The target is the twitching motility protein PilT from Rothia: MSLLDVFLVDTSVLVEAHRRYYAHDIVPSYWRWLHNEIAQQGRIMSIIPVYQELIAGKDELAQWVAERKEYFKSLTAESIGAFREVANWAQNKDQYKQTAKNEFLSVADSSLVAFAKAHDYTVVTLEQPAPESKNRILIPDACHAHGVKYCDPFEMMRALGGSI

The starting binder is a nanobody: EVQLVESGGGLVQPGGSLTLSCAASGSTSGLDSMAWYRQAPGKKRELVAEIALGNLIFYMDSVKGRFTISRDNAKNSVYLQMNSLRAEDTAVYYCAAGAVYYEDLDGWHWGQGTLVTVSS

Folding the sequences together gives this model.
């Protein structure tokens, strides 16, 4: 089956690629590949809340994404129900401290999980599950709670047949 | 008690523009989200746009790129700028406000609506 997963990247994937793994001046082929996948295939995207976080960095990555804003999707009416479910779950999850709940809802993470749930997309993240965490709600644990698929960026690249 | 008052509806030609406004008054603390819904005759009420938690913006697909929601927290007001209006945008538009984490809109407040008619 040609199951065409759509990959929804979080802020940290782009930041860590920029800072550590694929500096633009050292591995420009990664950023060209990513641009091509976003522009031509429709299989990698992100959302406006992630764009807003990246623009705030005011660095080379912010410049790169500013030229590609059309690939960061507005949150849809279809995703508002999922967002309310994710927000309700976070507020009622006694495992987490209130500061963790507030942080999760204040950053792009909560809307990323909700958007992926509503559209049946796969979240791409460098975060690892921490099922007993009290101090942070991590994307993998939120995804698990809502039946949302997630993977790391290397799994995404393998699924798309990527080679840099 | 919370009251929501919409304004800005009216008759406009296709391709035209309107700005809807909604002012919230009363006990507005705790209202972290505001939205516009619309209902055409014989149709279900549908979400048009929502601004949640002060900055998360949701749009229905058919209005994306044409409508813009914005909020003025100091005035407890939400606005809907509607551009490139089409006949299918004809509806009564309702302002709603509440806390986004309440599922299914329980505890949300609603205005009485403002009519938008798009007709040549």
């Amino acid at each position: 089956m040609s199951l065409l997963d759509v990959f929804l990247v979080d802020t940290s994937v782009l930041v860590e690629a920029h800072r550590r793994y694929y500096a633009h001046d050292i591995v420009p082929s990664y950023w060209r590949w990513l641009h091509n996948e976003i522009a031509q295939q429709g299989r990698i995207m992100s959302i406006i809340p992630v764009y807003q976080e990246l623009i705030a960095g005011k660095d080379e990555l912010a410049q790169w994404v500013a030229e590609r804003k059309e690939y960061f999707k507005s949150l849809t009416a279809e995703s508002i129900g999922a967002f309310r479910e994710v927000a309700n779950w976070a507020q009622n999850k006694d495992q987490y401290k209130q500061t963790a709940k507030n942080e999760f809802l204040s950053v792009a993470d909560s809307s990323l999980v909700a958007f992926a749930k509503a559209h049946d997309y796969t979240v791409v993240t460098l975060e690892q599950p921490a099922p007993e965490s009290k101090n942070r709600i991590l994307i993998p644990d939120a995804c698990h709670a809502h039946g949302v698929k997630y993977c790391d960026p290397f799994e995404m690249m393998r699924a798309l047949g990527g080679s840099i | 008690e919370v009251q929501l008052v919409e304004s800005g509806g009216g008759l406009v030609q296709p391709g035209g523009s309107l700005t809807l406004s909604c002012a919230a008054s009363g006990s507005t603390s705790g209202l972290d989200s505001m939205a516009w819904y619309r209902q055409a005759p014989g149709k279900k009420r549908e979400l048009v746009a929502e601004i949640a938690l002060g900055n998360l913006i949701f749009y229905m697909d058919s209005v994306k790129g044409r409508f813009t929601i914005s909020r003025d927290n100091a005035k407890n007001s939400v606005y809907l700028q509607m551009n490139s209006l089409r006949a299918e945008d004809t509806a009564v538009y309702y302002c709603a406000a509440g806390a986004v984490y309440y599922e299914d809109l329980d505890g949300w407040h609603w205005g009485q609506g403002t009519l938008v008619t798009v007709s040549s």

The site is mostly helical, centred on target Ile80, Phe83 and Arg84, beside a loop carrying Leu75. The binder's CDR2 covers the hydrophobic part with Leu53, Leu56 and Phe58, while its Glu50 forms a salt bridge with target Arg84. From CDR3, Val100 and Tyr101 reach target Phe83, Ala87 and Asn88. Numbering is sequential along each chain, with no antibody scheme.

All structures and binding effects here are computed predictions, not laboratory measurements. Each variant is built from and compared with the best design so far, called the reference.

## L56R

What happens when L56R puts a positive charge in CDR2? Predicted affinity decreases. Binder Leu56 rests against target Pro49, Leu75, Phe83 and Ser111, whereas the arginine variant cannot be placed reliably. This largely nonpolar patch probably offers little compensation for stripping water from a charge.

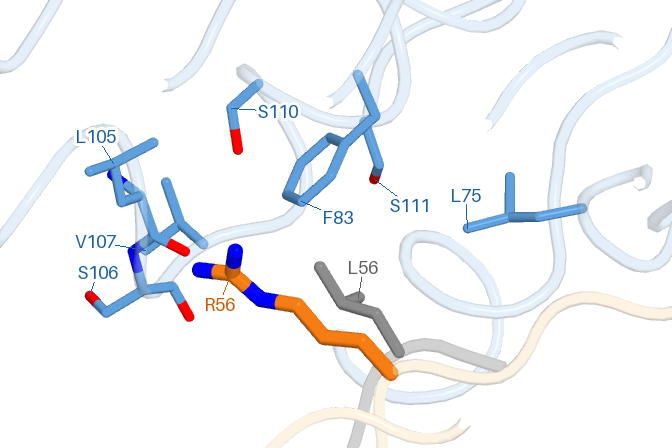
L56R on the reference pose, with the old side chain gray, the new one orange, and target residues including Leu75 and Phe83 blue. Only one of the repeated predictions is pictured each time, with dashes for its possible hydrogen bonds; the discussion ignores those that don't recur across predictions.

## E103V

How does E103V, trading an acid for a small hydrophobic residue in CDR3, fare? It increases predicted affinity and becomes the reference. Binder Glu103 only grazes target Arg84 and Asn88, while valine packs against Glu85 and Asn88. The gain may reflect closer packing and the removal of a negative charge near target Glu85.

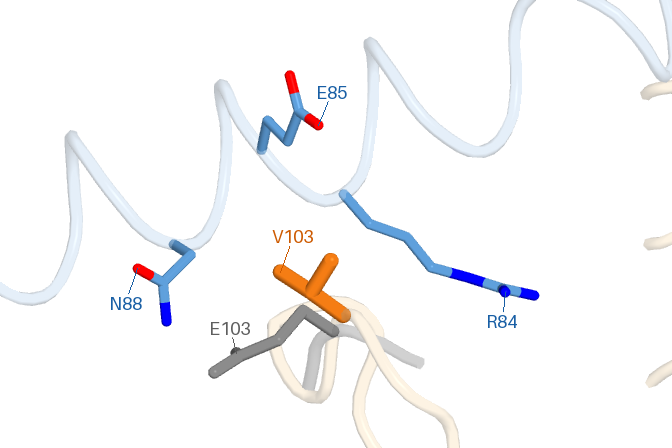
E103V with target Arg84, Glu85 and Asn88.

## L56Y

What does an aromatic ring in CDR2, through L56Y, do? Predicted affinity decreases sharply. Leucine's packing on target Pro49, Leu75 and Phe83 gives way to an uncertain binding position. Tyrosine is uncharged, so its bulk, flat shape or hydroxyl may be the difficulty.

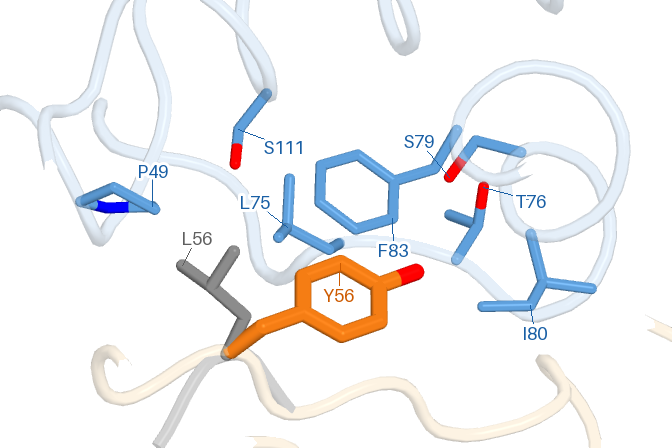
L56Y on the reference pose, near target Pro49, Leu75 and Phe83.

## Y101K and W108S

What if Y101K and W108S replace two CDR3 aromatics with polar residues? There is a large decrease in predicted affinity, and no dependable complex. In the reference, binder Tyr101 lies against target Ala87, Asn88 and Gln91, with a backbone hydrogen bond to Asn88, while Trp108 brushes target Arg84. Losing the tyrosine's broad face is a plausible cause, but the mutations are not tested separately.

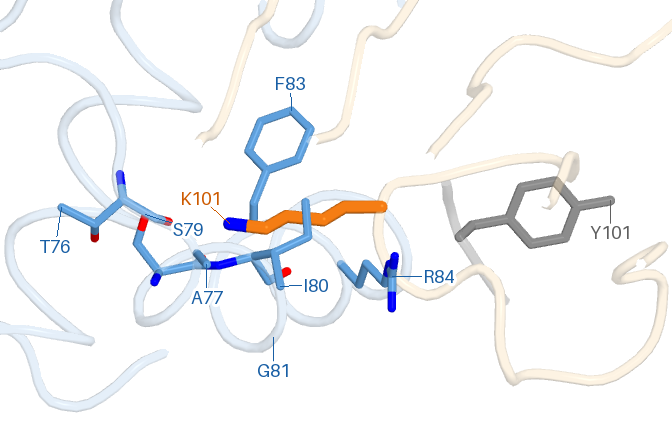
Y101K on the reference pose, with target Ile80, Phe83 and Arg84.

## A99L and G107L

Does adding two leucines to CDR3, by A99L and G107L, matter? Predicted affinity increases, and both join the reference. Neither position holds a steady contact with the target before or after, so contacts do not explain the gain. One or both leucines might help shape the loop.

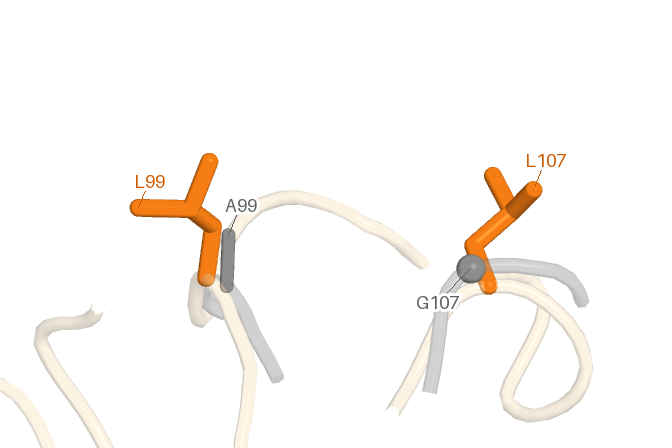
A99L and G107L, with no target residue close enough to draw.

## A52G and Y101H

How does the binder respond to smaller residues in two loops, A52G and Y101H? Its predicted affinity decreases greatly, and its placement becomes unclear. Binder Ala52 only skims target Phe83, while Tyr101 spans target Ala87, Asn88 and Gln91. Histidine may cover that helix surface less well, glycine may loosen CDR2, or both.

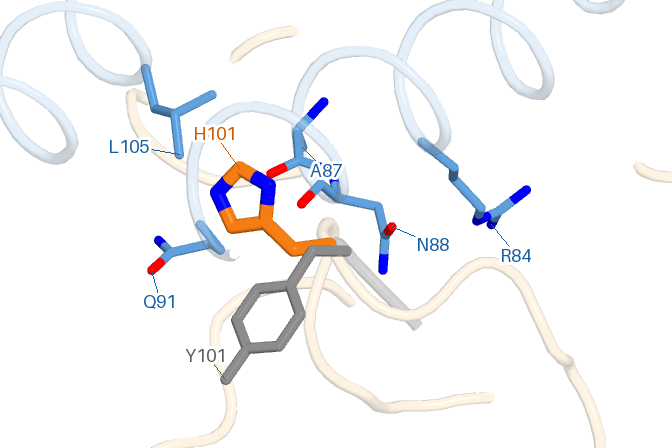
Y101H on the reference pose, near target Ala87, Asn88 and Gln91.

## F58Y

What comes of F58Y, which adds a single hydroxyl in CDR2? Predicted affinity decreases steeply. Binder Phe58 contacts target Leu75, Thr76, Ser79, Ile80 and Phe83. With tyrosine the nanobody docks differently, and the side chain meets only target Ile80 and Gly81. The original arrangement may lack room or a hydrogen-bond partner for the hydroxyl.

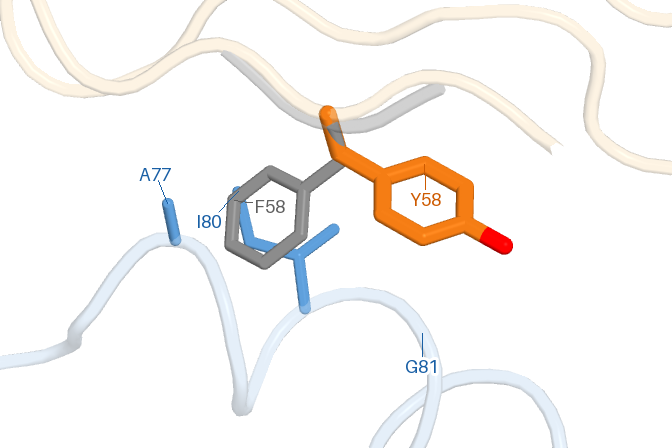
F58Y with the old binder laid onto the new pose, near target Ala77, Ile80 and Gly81.

## F58L

And if F58L makes that position smaller while keeping it hydrophobic? Again the decrease in predicted affinity is large. The ring's contacts from target Leu75 to Phe83 have no trustworthy counterpart, since the variant finds no clear docking position. Hydrophobicity alone seems insufficient here, and shape may matter.

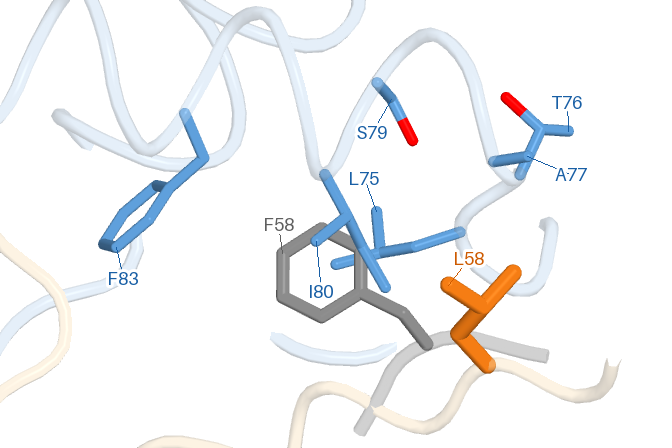
F58L with target Leu75, Ile80 and Phe83.

## L105G and W108L

What follows when L105G and W108L trim two CDR3 side chains? Predicted affinity decreases strongly, leaving the complex unresolved. In the reference, binder Trp108 now packs against target Arg84, and binder Leu105 lightly touches it. The pair may remove cover from that arginine or destabilize the loop.

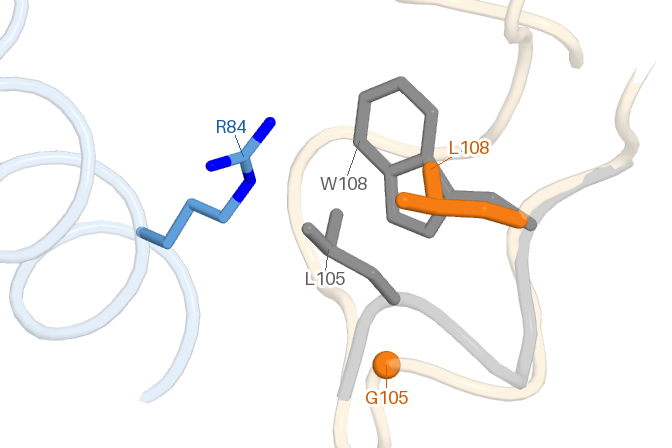
W108L and L105G on the reference pose, with target Arg84.

## Y59V and V103Y

What is the effect of Y59V with V103Y, removing a tyrosine from CDR2 and adding one to CDR3? A large decrease in predicted affinity results, with no reliable pose. Binder Tyr59 makes backbone-to-backbone hydrogen bonds with target Leu75 and Ala77, and Val103 now rests on target Arg84. Valine could make the same bonds, but its branching might disturb the backbone. Alternatively, tyrosine at 103 might crowd the target helix.

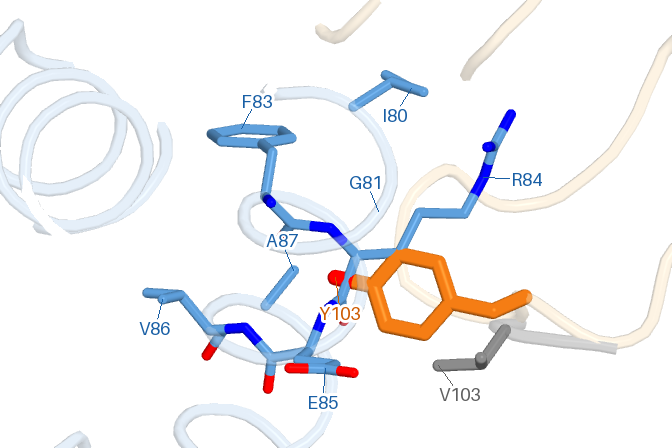
V103Y on the reference pose, near target Arg84 and Glu85.

## Y102T and L105E

How do Y102T and L105E, which make CDR3 more polar, affect the design? Predicted affinity decreases heavily. Both original residues make only glancing contact with target Arg84, and the variant has no convincing placement, despite offering that arginine an acid. Such light contacts do not explain the loss, which could involve the loop's fold.

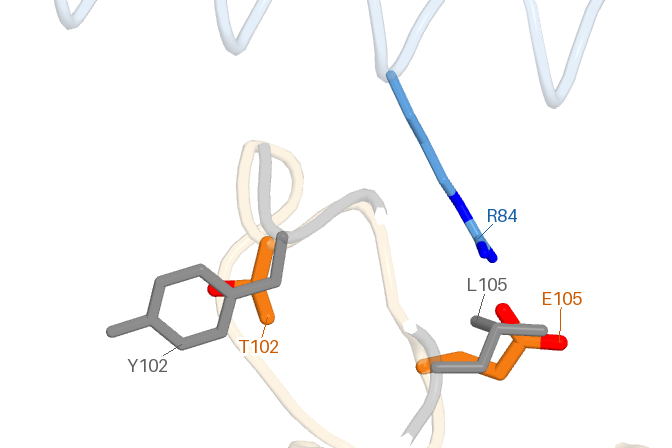
L105E and Y102T with target Arg84.

## L56F and Y59F

What about two new phenylalanines in CDR2, L56F and Y59F? They greatly decrease predicted affinity and leave the docking uncertain. Binder Tyr59 bonds to target Leu75 and Ala77 through its backbone, which phenylalanine retains. That, together with L56Y, suggests a ring fits poorly where Leu56 meets target Pro49, Leu75 and Phe83, although Y59F may contribute.

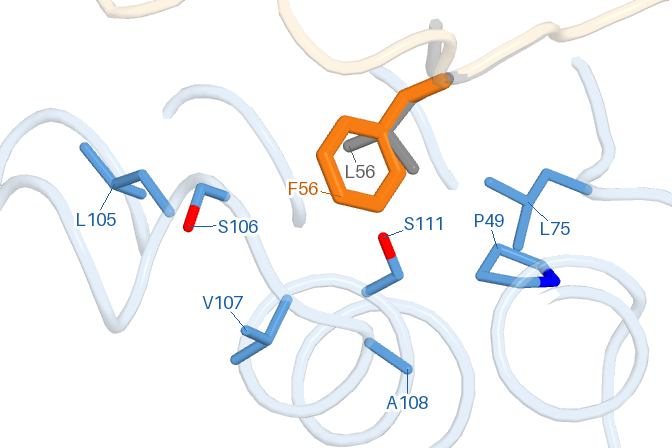
L56F on the reference pose, near target Pro49, Leu75 and Ser111.

## A52G and N55S

Does shortening two CDR2 residues, with A52G and N55S, change anything? Predicted affinity decreases sharply, and no pose is well supported. Binder Ala52 and Asn55 scarcely reach target Phe83 and Gln52, respectively. Both variants containing A52G fare badly, consistent with added loop flexibility, but neither isolates it.

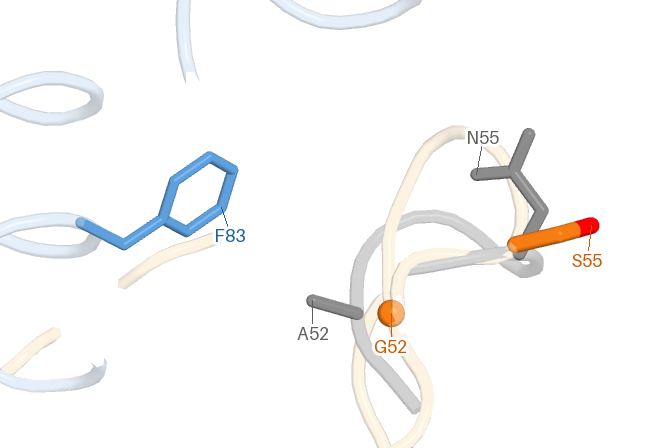
A52G and N55S on the reference pose, with target Phe83.

## W108F

How does a smaller CDR3 aromatic, W108F, compare? Predicted affinity is essentially unchanged, and the reference keeps tryptophan. Phenylalanine lies against target Arg84 as tryptophan does, and binder Val100 gains a backbone hydrogen bond to that arginine. Aromatic faces pair well with arginine, which may be why either ring serves.

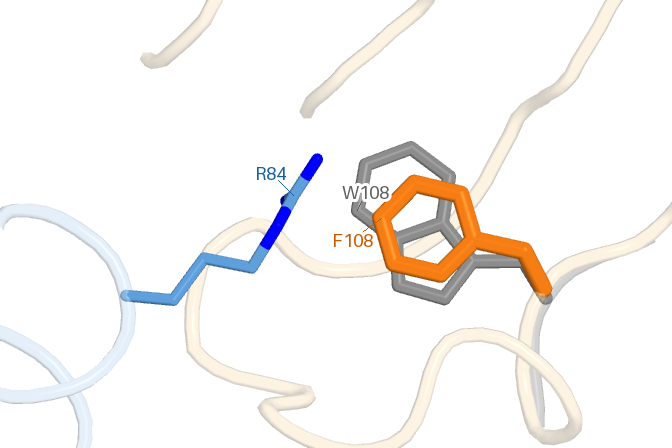
W108F with target Arg84.

## A52L and W108D

What if A52L adds bulk to CDR2 while W108D puts an acid in CDR3? Predicted affinity decreases by a wide margin. In the reference, Ala52 grazes target Phe83 and Trp108 covers target Arg84, but the variant cannot be positioned with confidence. Leucine may be too large, or aspartate a poor substitute for a ring even near a positive charge.

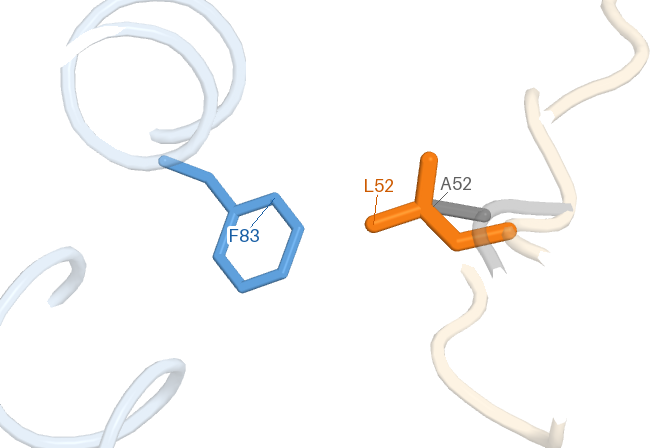
A52L on the reference pose, with target Phe83.

## F58A and Y102H

Where do F58A in CDR2 and Y102H in CDR3, both reductions in size, lead? Predicted affinity increases, making this variant the reference. Of the ring's partners, binder Ala58 keeps only target Leu75 and Ile80, and His102 brushes target Arg84 as tyrosine does. Binder Leu47 also loses its packing on target Ile80, as does Trp108 on Arg84.

These thinner contacts do not explain the gain. Alanine might allow a fit that leucine and tyrosine do not, or histidine might supply the benefit.

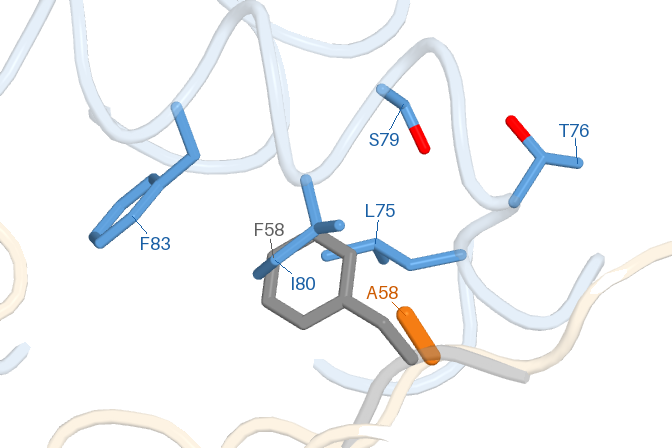
F58A with target Leu75, Ile80 and Phe83.

## V100F

What does enlarging a CDR3 residue with V100F bring? A decrease in predicted affinity. Valine contacts target Phe83, while phenylalanine also reaches Ile80, Arg84 and Ala87 and makes a backbone hydrogen bond to Arg84. Binder Ala52 gains contact with target Ile80 too. However, binder Glu50 loses its packing on target Ile80, Leu53 its packing on target Leu105, and Tyr59 its backbone bond to target Leu75. The ring appears to win local contacts by unsettling CDR2.

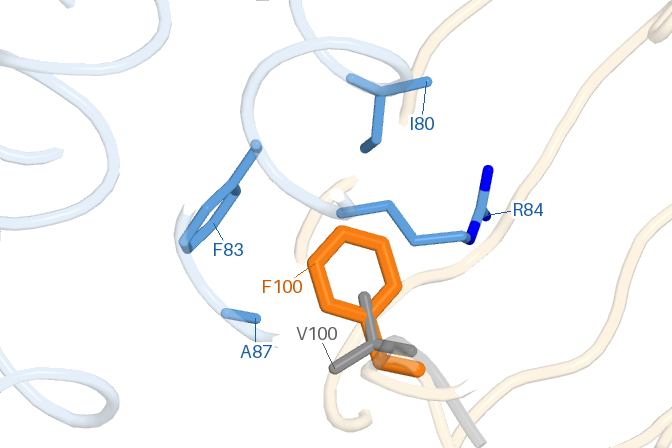
V100F with target Ile80, Phe83, Arg84 and Ala87.

## The resulting design

The best design carries F58A, A99L, Y102H, E103V and G107L, with a confidently modelled interface and far higher predicted affinity than the start: EVQLVESGGGLVQPGGSLTLSCAASGSTSGLDSMAWYRQAPGKKRELVAEIALGNLIAYMDSVKGRFTISRDNAKNSVYLQMNSLRAEDTAVYYCAAGLVYHVDLDLWHWGQGTLVTVSS

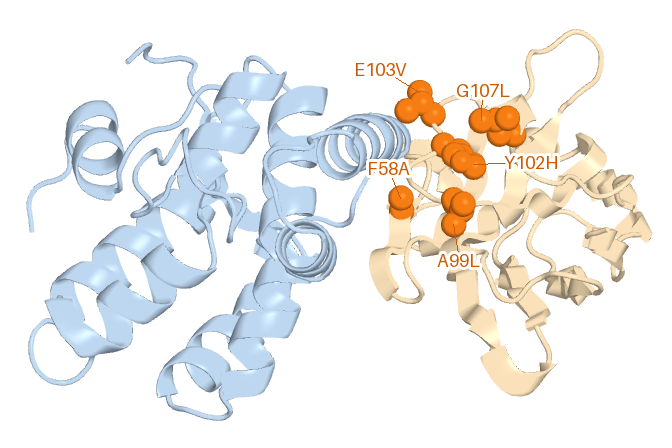
The whole final complex, with the target pale blue, the binder pale orange, and side chains that differ from the start as orange spheres.

Against this target, the predictions favor a CDR2 that combines aliphatic packing with polar anchors. Binder Leu53 and Leu56 cover target Phe83 and its surroundings, and Tyr59 bonds through its backbone to target Leu75 and Ala77. Target Arg84 receives a salt bridge from binder Glu50 and a hydrogen bond from framework Tyr37, though neither these nor Leu53 are varied. At binder position 56, leucine is favored over arginine or a ring. At 58, alanine does well alongside His102, while tyrosine and leucine do poorly.

In CDR3, the predictions favor compact Val100 on target Phe83, Tyr101 along target Ala87, Asn88 and Gln91, and valine over glutamate at 103, near target Glu85. They also favor an aromatic at 108 and the leucine pair at 99 and 107. Paired mutations counsel caution in replacing binder Ala52, Tyr59, Tyr101 or Leu105, and added bulk is disfavored where its new contacts come at the expense of those in CDR2.